The surface that this binder covers lies along an exposed strand of the target, a transposase IS4-like domain-containing protein from Actinomycetes, and spreads over the neighboring loops and an alanine-rich helical face. The binder is an 89-residue minibinder.

Target sequence: MLVIADRGFYRFRLWADAAATGADLLFRMSAGPELPVVEPLPDGSYLSFLLDPRVRGRRSNQKHRGSAVLEEPSGPTVRVIEYEVTNRDGSGDLFCLITTILDPTDAAAAELADAYNQRWGATRSRTGLSS

Starting binder sequence: MITYEFFELEIDPEGNYGVLKKIKVIFTEEDENGKVYRAEMDAYDSKDPVFFTKPIYEDPNADYPSSPLKIKRRMRLAAIEYFKELEKQ

Folding the sequences together gives this model.
């Protein structure tokens, strides 16, 4: 089962709990969270991780105290699909999706982008652009 | 002064996942003192949409004249324009 969520639904605990059930997830992220490129993939997606808020909090305290040792940032592995779709006025809409489907052979970046767009009415926008 | 270079990269013919063209975008900015700042990013054309990684800075500790957000946006737009120009051929 693929759970698709629009921007604003992401919460670290929600993601972690849903992933623990074995569900496949596809969430749109807002522009805020840093998602480092851990490994580029051949289909234009890349592997990353979601920074665990507990780790983030400990790291923040270490920085504030000027600690000599800073804990490595960590969290669950995710695959990121960052892409731009051209609007009919020529401008682009930027999307950042995260998924538990880590292997492109299971679902290519283009397939996941299309699945997301169909779920949230991007097909209506494409119909206008194809004119 | 900001300039861009584009290098076409090989695509695995057996594992392209619908990618038609892969490029590396090189961002170069020269400040008023002649110091040069560079970043690179991969872009993938699948005939709508275009996929991106993130900029990798040649010197991550340097004080780039352009902000990271501005560099990322400019590199994305440059890649999209490059792919659009290829389609006109």
């Amino acid at each position: 089962m693929l759970v698709i969520a629009d921007r604003g639904f992401y919460r670290f605990r929600l993601w972690a709990d849903a992933a623990a059930t074995g569900a496949d997830l596809l969430f749109r992220m807002s522009a805020g969270p840093e998602l480092p490129v851990v490994e580029p993939l051949p289909d234009g997606s890349y592997l990353s991780f979601l920074l665990d808020p507990r780790v983030r909090g400990r790291r923040s305290n270490q920085k504030h105290r000027g600690s000599a040792v800073l804990e490595e940032p960590s969290g669950p592995t995710v695959r990121v699909i960052e892409y731009e779709v051209t609007n009919r006025d020529g401008s682009g809409d930027l999307f950042c999706l995260i998924t538990t489907i880590l292997d492109p052979t299971d679902a290519a970046a283009a397939e996941l982008a299309d699945a997301y767009n169909q779920r949230w009415g991007a097909t209506r926008s494409r119909t206008g652009l194809s004119s | 002064m900001i300039t861009y270079e584009f290098f076409e990269l090989e695509i695995d013919p057996e594992g392209n996942y619908g990618v038609l063209k892969k490029i590396k975008v090189i961002f170069t900015e020269e400040d008023e003192n002649g110091k040069v700042y560079r970043a690179e990013m991969d872009a993938y054309d699948s005939k709508d949409p275009v996929f991106f990684t993130k900029p990798i800075y040649e010197d991550p500790n340097a004080d780039y004249p352009s902000s990271p957000l501005k560099i990322k946006r400019r590199m994305r737009l440059a890649a999209i324009e490059y792919f659009k120009e290829l389609e006109k051929q």

At the start, the binder's fourth strand pairs with the target's, the backbones of binder V50 and F52 hydrogen-bonding to target E84 and E82. From the binder's helix, K72 forms a salt bridge with target E82 and R76 with target E84. All structures and outcomes here are computed, and none has been tested by experiment. Each trial alters the template, meaning the best design so far, and is compared with it.

Trial 1 makes the replacement Y44M in the binder's third strand, where the tyrosine rests against target G44. Applied to this binder, it yields a much looser predicted complex. No reliable pose emerges. Glycine leaves the target backbone exposed, and a flat ring may cover such a spot better than a flexible methionine.

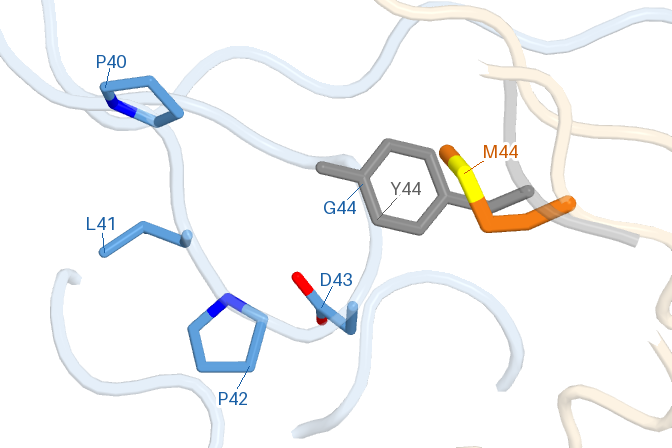
Binder replacement Y44M near target L41, D43 and G44, with the old side chain gray, the new one orange and target residues blue. Throughout, dashed lines are the polar contacts of just the one model drawn; the text counts only contacts that most of the models share.

Trial 2 tests K54F in a binder loop. The lysine lies against target L35 and V37, hydrogen-bonds to target Y46 and forms a salt bridge with target E82. As a variant of the template, K54F is predicted to bind far more weakly. The model cannot place it with confidence. Phenylalanine could suit the aliphatic neighbors, but it cannot replace the lysine's polar bonds, which may account for the loss.

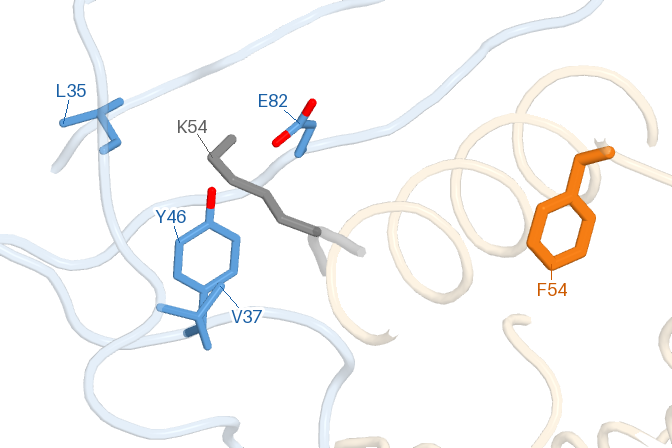
Binder replacement K54F beside target L35, V37, Y46 and E82.

Trial 3 introduces F51P in the pairing strand, where the phenylalanine nestles among target G44, I81, Y83, A109 and A110. The prediction is a much poorer binder than the template, with no dependable docking. Proline removes the ring from a largely nonpolar pocket and probably distorts the strand as well.

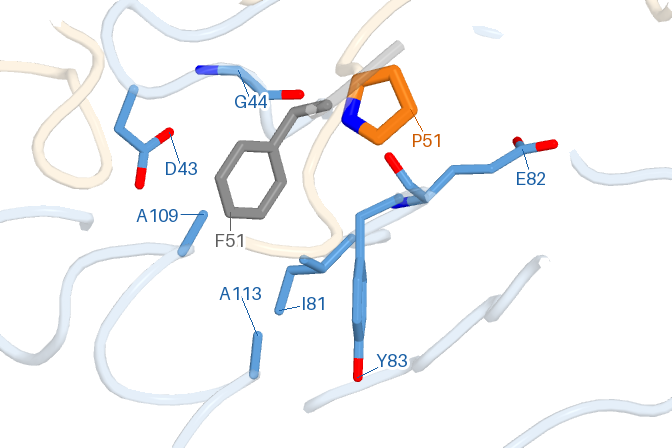
Binder replacement F51P among target G44, I81, Y83 and A109.

Trial 4 combines V36I and D42F in the binder's third strand. Neither original residue touches the target consistently. Together they yield a tighter predicted binder, which becomes the template. I36 still makes no lasting contact, while F42 settles against target P40. Binder Y44 gains a hydrogen bond to the backbone of target L41, and binder T53 and I56 now meet target Y46 and V37, respectively, although binder K54 lets go of both. An aromatic ring against proline is a plausible source of the gain, but the replacements are not tested separately.

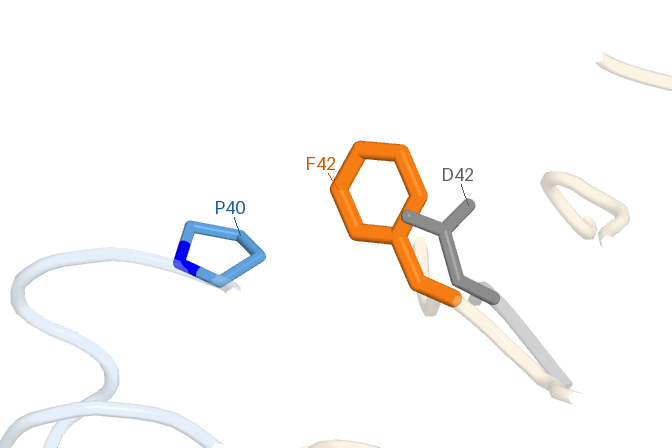
Binder replacement D42F next to target P40.

Trial 5 makes F51W, at the phenylalanine enclosed by target G44, I81, Y83, A109 and A110. This variant is expected to be a far weaker binder than the template. No convincing complex is found. Tryptophan preserves aromatic character, so the likely difficulty is fitting its larger ring system into the pocket.

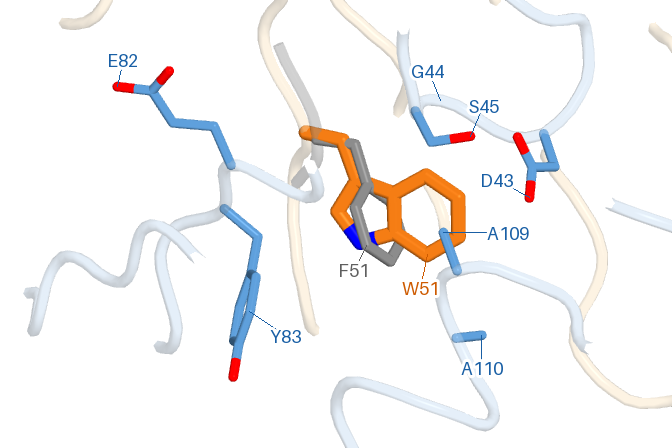
Binder replacement F51W among target G44, Y83, A109 and A110.

Trial 6 tests F52H. The binder's phenylalanine pairs through its backbone with target E82 and leans on target Y83 and E84. The model rates this a poorer binder than the template. Histidine keeps the backbone bond but packs against E82 instead. Binder F51 gains target A113, while the hydrogen bonds from binder V50 to target E84 and binder D48 to target T86 disappear. The smaller, more polar ring may support this stretch of the pairing less well.

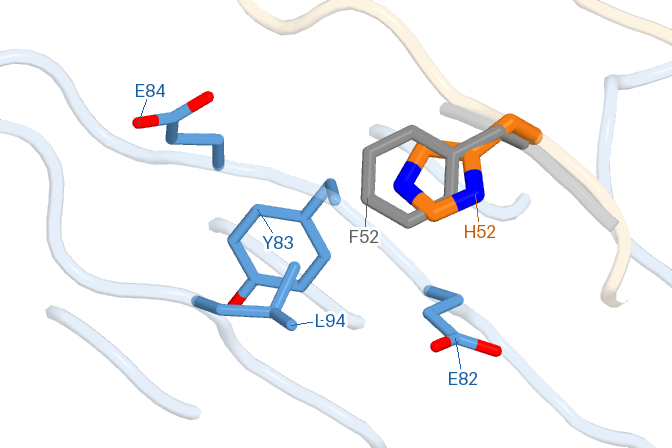
Binder replacement F52H near target E82, Y83, E84 and L94.

Trial 7 introduces K54I, where the lysine now touches target L35 and forms its salt bridge with target E82. The replacement yields a much looser binder in the prediction. The binder adopts a different pose, in which I54 has no persistent contact. Like phenylalanine, isoleucine offers the glutamate no polar partner, suggesting that nonpolar bulk is insufficient here.

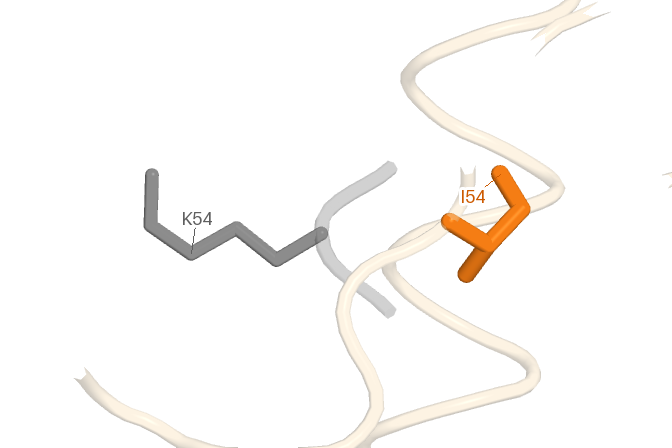
Close-up of the binder replacement K54I.

Trial 8 pairs T53R with K72R. The binder's loop threonine sits against target V37 and Y46, and its helix lysine forms a salt bridge with target E82. The double variant is computed to bind far more weakly than the template and has no trustworthy pose. Arginine could crowd the threonine's site or alter the salt bridge's geometry, and the trial cannot distinguish these possibilities.

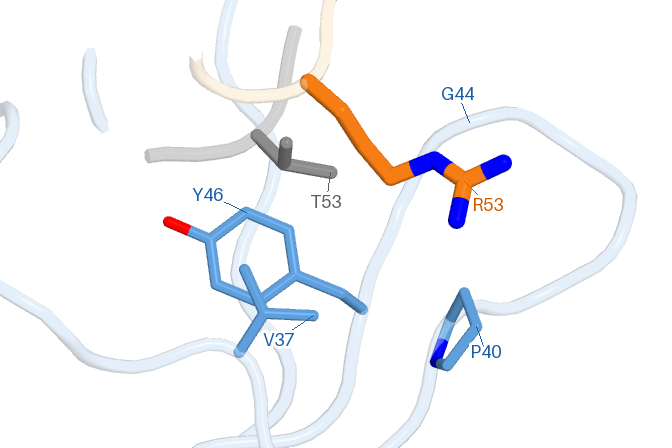
Binder replacement T53R near target V37, P40, G44 and Y46.

Trial 9 makes P49Y in the pairing strand, where the proline touches only target Y83. The predicted result is a better binder, and it takes over as the template. Tyrosine retains Y83, extends over target V85, A110, A113 and D114, and hydrogen-bonds to target D114 and N117. The backbones of binder Y49 and D48 also bond to target T86. The ring appears to cover a nonpolar patch while its hydroxyl reaches the polar rim.

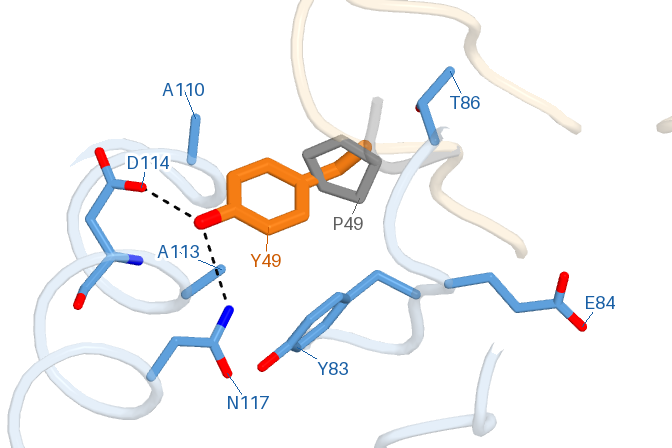
Binder replacement P49Y among target Y83, T86, A110, A113, D114 and N117.

Trial 10 tests F51I in the pocket formed by target G44, I81, Y83, A109 and A110. Applied to this binder, it yields much looser modelled binding, and no pose is credible. Isoleucine is hydrophobic and favors strands, but it is shorter and branched. Taken with proline and tryptophan, it suggests that the pocket selects for phenylalanine's shape.

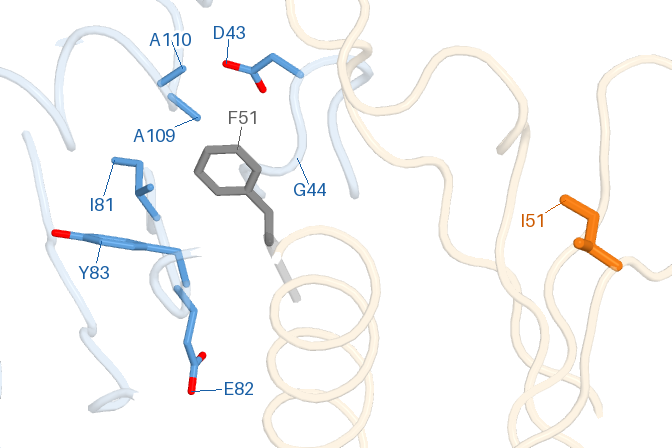
Binder replacement F51I among target G44, I81, Y83, A109 and A110.

Trial 11 introduces Y49G, at the tyrosine that spans target Y83, V85 and the helical face and bonds to target D114 and N117. As a variant of the template, it is a far weaker binder by prediction. Its placement on the target is uncertain. Glycine gives up all side-chain packing and probably makes the strand too flexible.

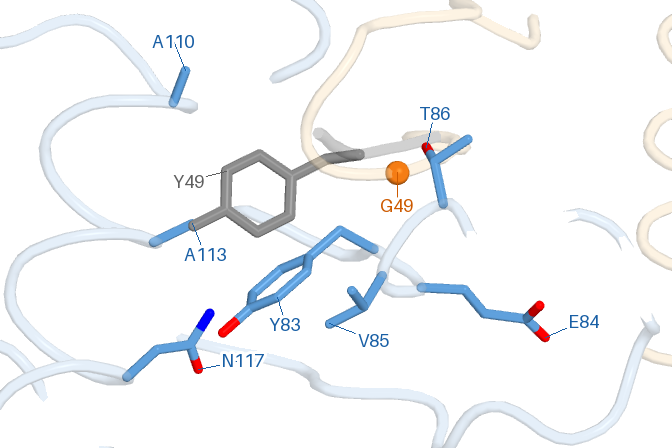
Binder replacement Y49G near target Y83, V85, A110, A113 and N117.

Trial 12 combines F52H and I56F. Binder F52 pairs with target E82 and now lies against target E84 and L94, while the loop residue I56 touches target V37. Predicted binding is about on par with the template, which is retained. H52 again keeps its backbone bond and packs against E82, and F56 stays on V37. Binder K54 regains V37, but other contacts lapse, including binder R76 with target L94. Either F56 or the presence of Y49 might offset the cost of histidine seen in trial 6.

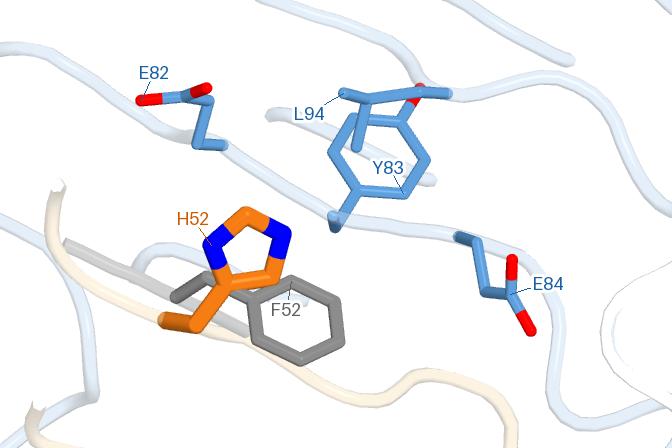
Binder replacement F52H beside target E82, Y83, E84 and L94.

Trial 13 makes S46Y in a binder loop, where the serine only grazes target T86 and R88. It yields a much looser predicted binder. The new tyrosine reaches target A110, and binder F51 and K54 add contacts, but binder Y17, V19 and F42 lose target A108, D43 and P40, respectively. Accommodating the ring may shift the binder away from those sites.

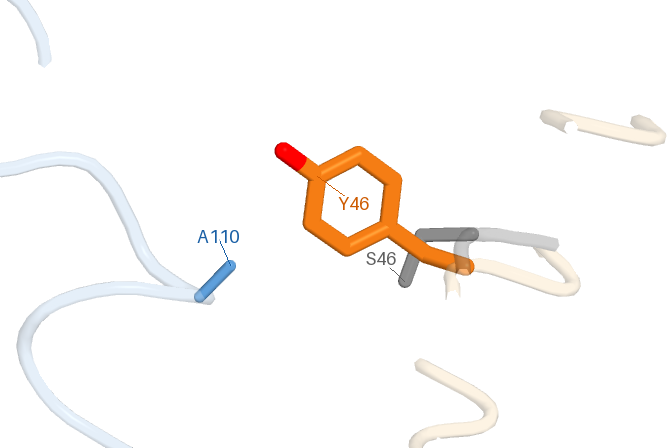
Binder replacement S46Y next to target A110.

Trial 14 combines S46Y, at that lightly engaged serine, with E87V in the binder's helix, where the glutamate forms a salt bridge with target R88. This variant is expected to bind far more weakly than the template. The tyrosine again meets target A110, while V87 makes no stable contact. Binder F42 leaves target P40, and binder Y44 loses its bond to target L41. Since S46Y alone is already very unfavorable, the cost of losing the salt bridge is unclear.

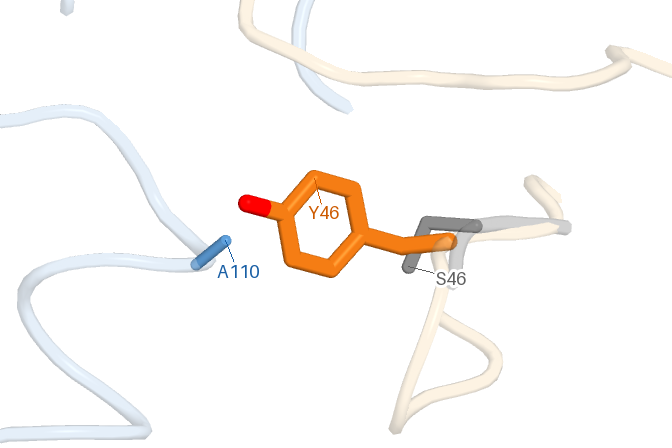
Binder replacement S46Y, from the double variant, beside target A110.

Trial 15 pairs Y44I with D48E. Binder Y44 covers target G44 and bonds to the backbone of target L41, while binder D48 bonds through its backbone to target T86 and sits near the like charge of target D114. The model indicates a much poorer binder than the template. I44 touches target D43 and G44 but lacks the hydrogen bond, and binder V19 loses D43. E48 keeps the backbone pairing with T86 and remains near D114. Losing the tyrosine would fit trial 1, although either replacement could be responsible.

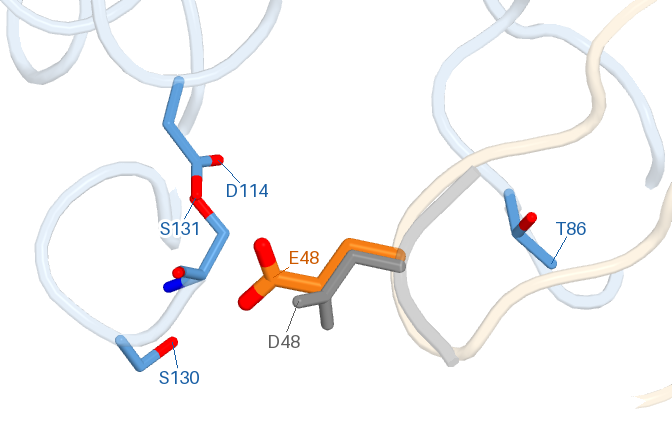
Binder replacement D48E near target T86 and D114.

Trial 16 tests Y17E. This binder loop tyrosine packs against target P42, D43, P104, T105 and A108. The replacement yields far looser computed binding, with no well-defined pose. Glutamate probably fails to cover the prolines and brings an unfavorable negative charge close to D43.

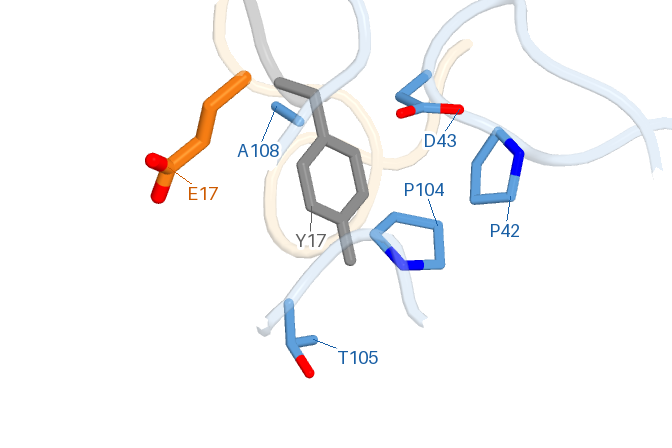
Binder replacement Y17E among target P42, D43, P104, T105 and A108.

Trial 17 introduces Y49M, where the tyrosine both packs on the target's strand and helix and bonds to target D114 and N117. The variant is predicted to be a much weaker binder than the template. Methionine retains target Y83, V85, A110 and A113 but loses the hydrogen bonds. Binder D48 also releases target T86, and binder F42 leaves target P40. Nonpolar coverage alone seems unable to replace a rigid ring with a hydroxyl.

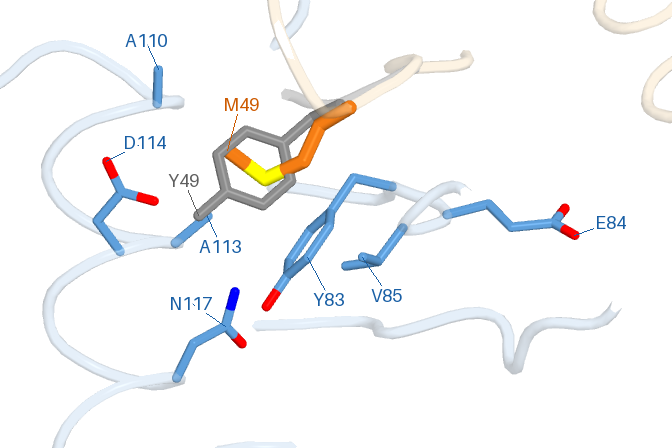
Binder replacement Y49M among target Y83, V85, A110, A113, D114 and N117.

Trial 18 makes K54Q. Here the lysine touches target L35, hydrogen-bonds to target Y46 and forms its salt bridge with target E82. The prediction is a better binder than the template, and the replacement is kept. Glutamine packs against target Y46 and hydrogen-bonds to target E82 and the backbone of target G32, while binder T53 loses target V37. Set beside phenylalanine and isoleucine, this suggests that the site needs hydrogen bonding more than positive charge, perhaps because binder K72 still pairs with E82.

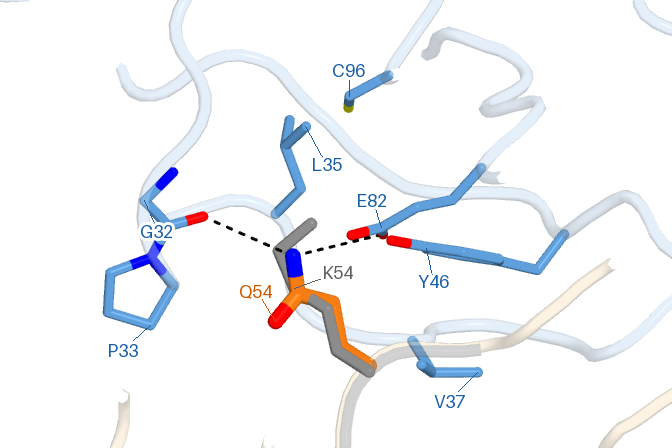
Binder replacement K54Q near target G32, L35, Y46 and E82.

The best design overall carries V36I, D42F, P49Y and K54Q. It has a confidently modelled interface and is predicted to bind far better than the starting design.

Final binder sequence: MITYEFFELEIDPEGNYGVLKKIKVIFTEEDENGKIYRAEMFAYDSKDYVFFTQPIYEDPNADYPSSPLKIKRRMRLAAIEYFKELEKQ

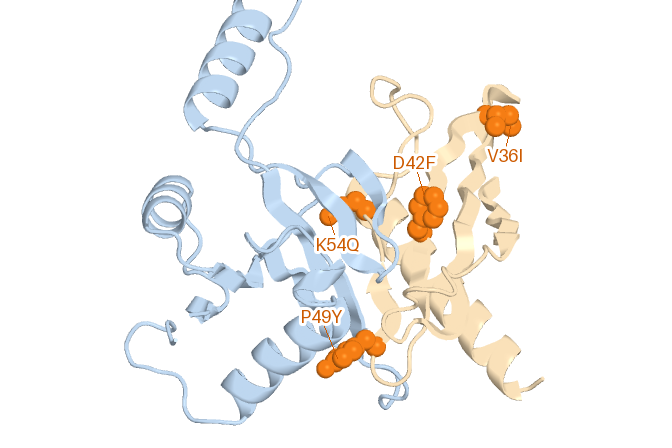
The whole final complex, with the target pale blue, the binder pale orange and side chains that differ from the start shown as orange spheres.

Against this target, the predictions favor a binder that pairs its backbone with target E82, E84 and T86 and sets well-fitted aromatic rings alongside. Binder position 51 prefers phenylalanine for the pocket between target I81, Y83 and A109. Position 49 prefers tyrosine, which covers the helical alanines and reaches target D114 and N117. Tyrosines at binder positions 17 and 44 cover the region around target L41 to G44, and phenylalanine is the safer choice at 52. Binder position 54 favors a hydrogen-bonding side chain, with glutamine the best of those tried. The favored design also keeps binder K72 and R76 opposite the target's glutamates and places binder F42 on target P40, although their separate contributions are unresolved.

The predictions argue against changing the size or shape of binder F51, trading binder Y44 or Y49 for a nonaromatic residue, or placing an acid at binder position 17. They also disfavor nonpolar side chains at binder position 54 and a bulky ring at 46, where a new contact comes with the loss of established ones.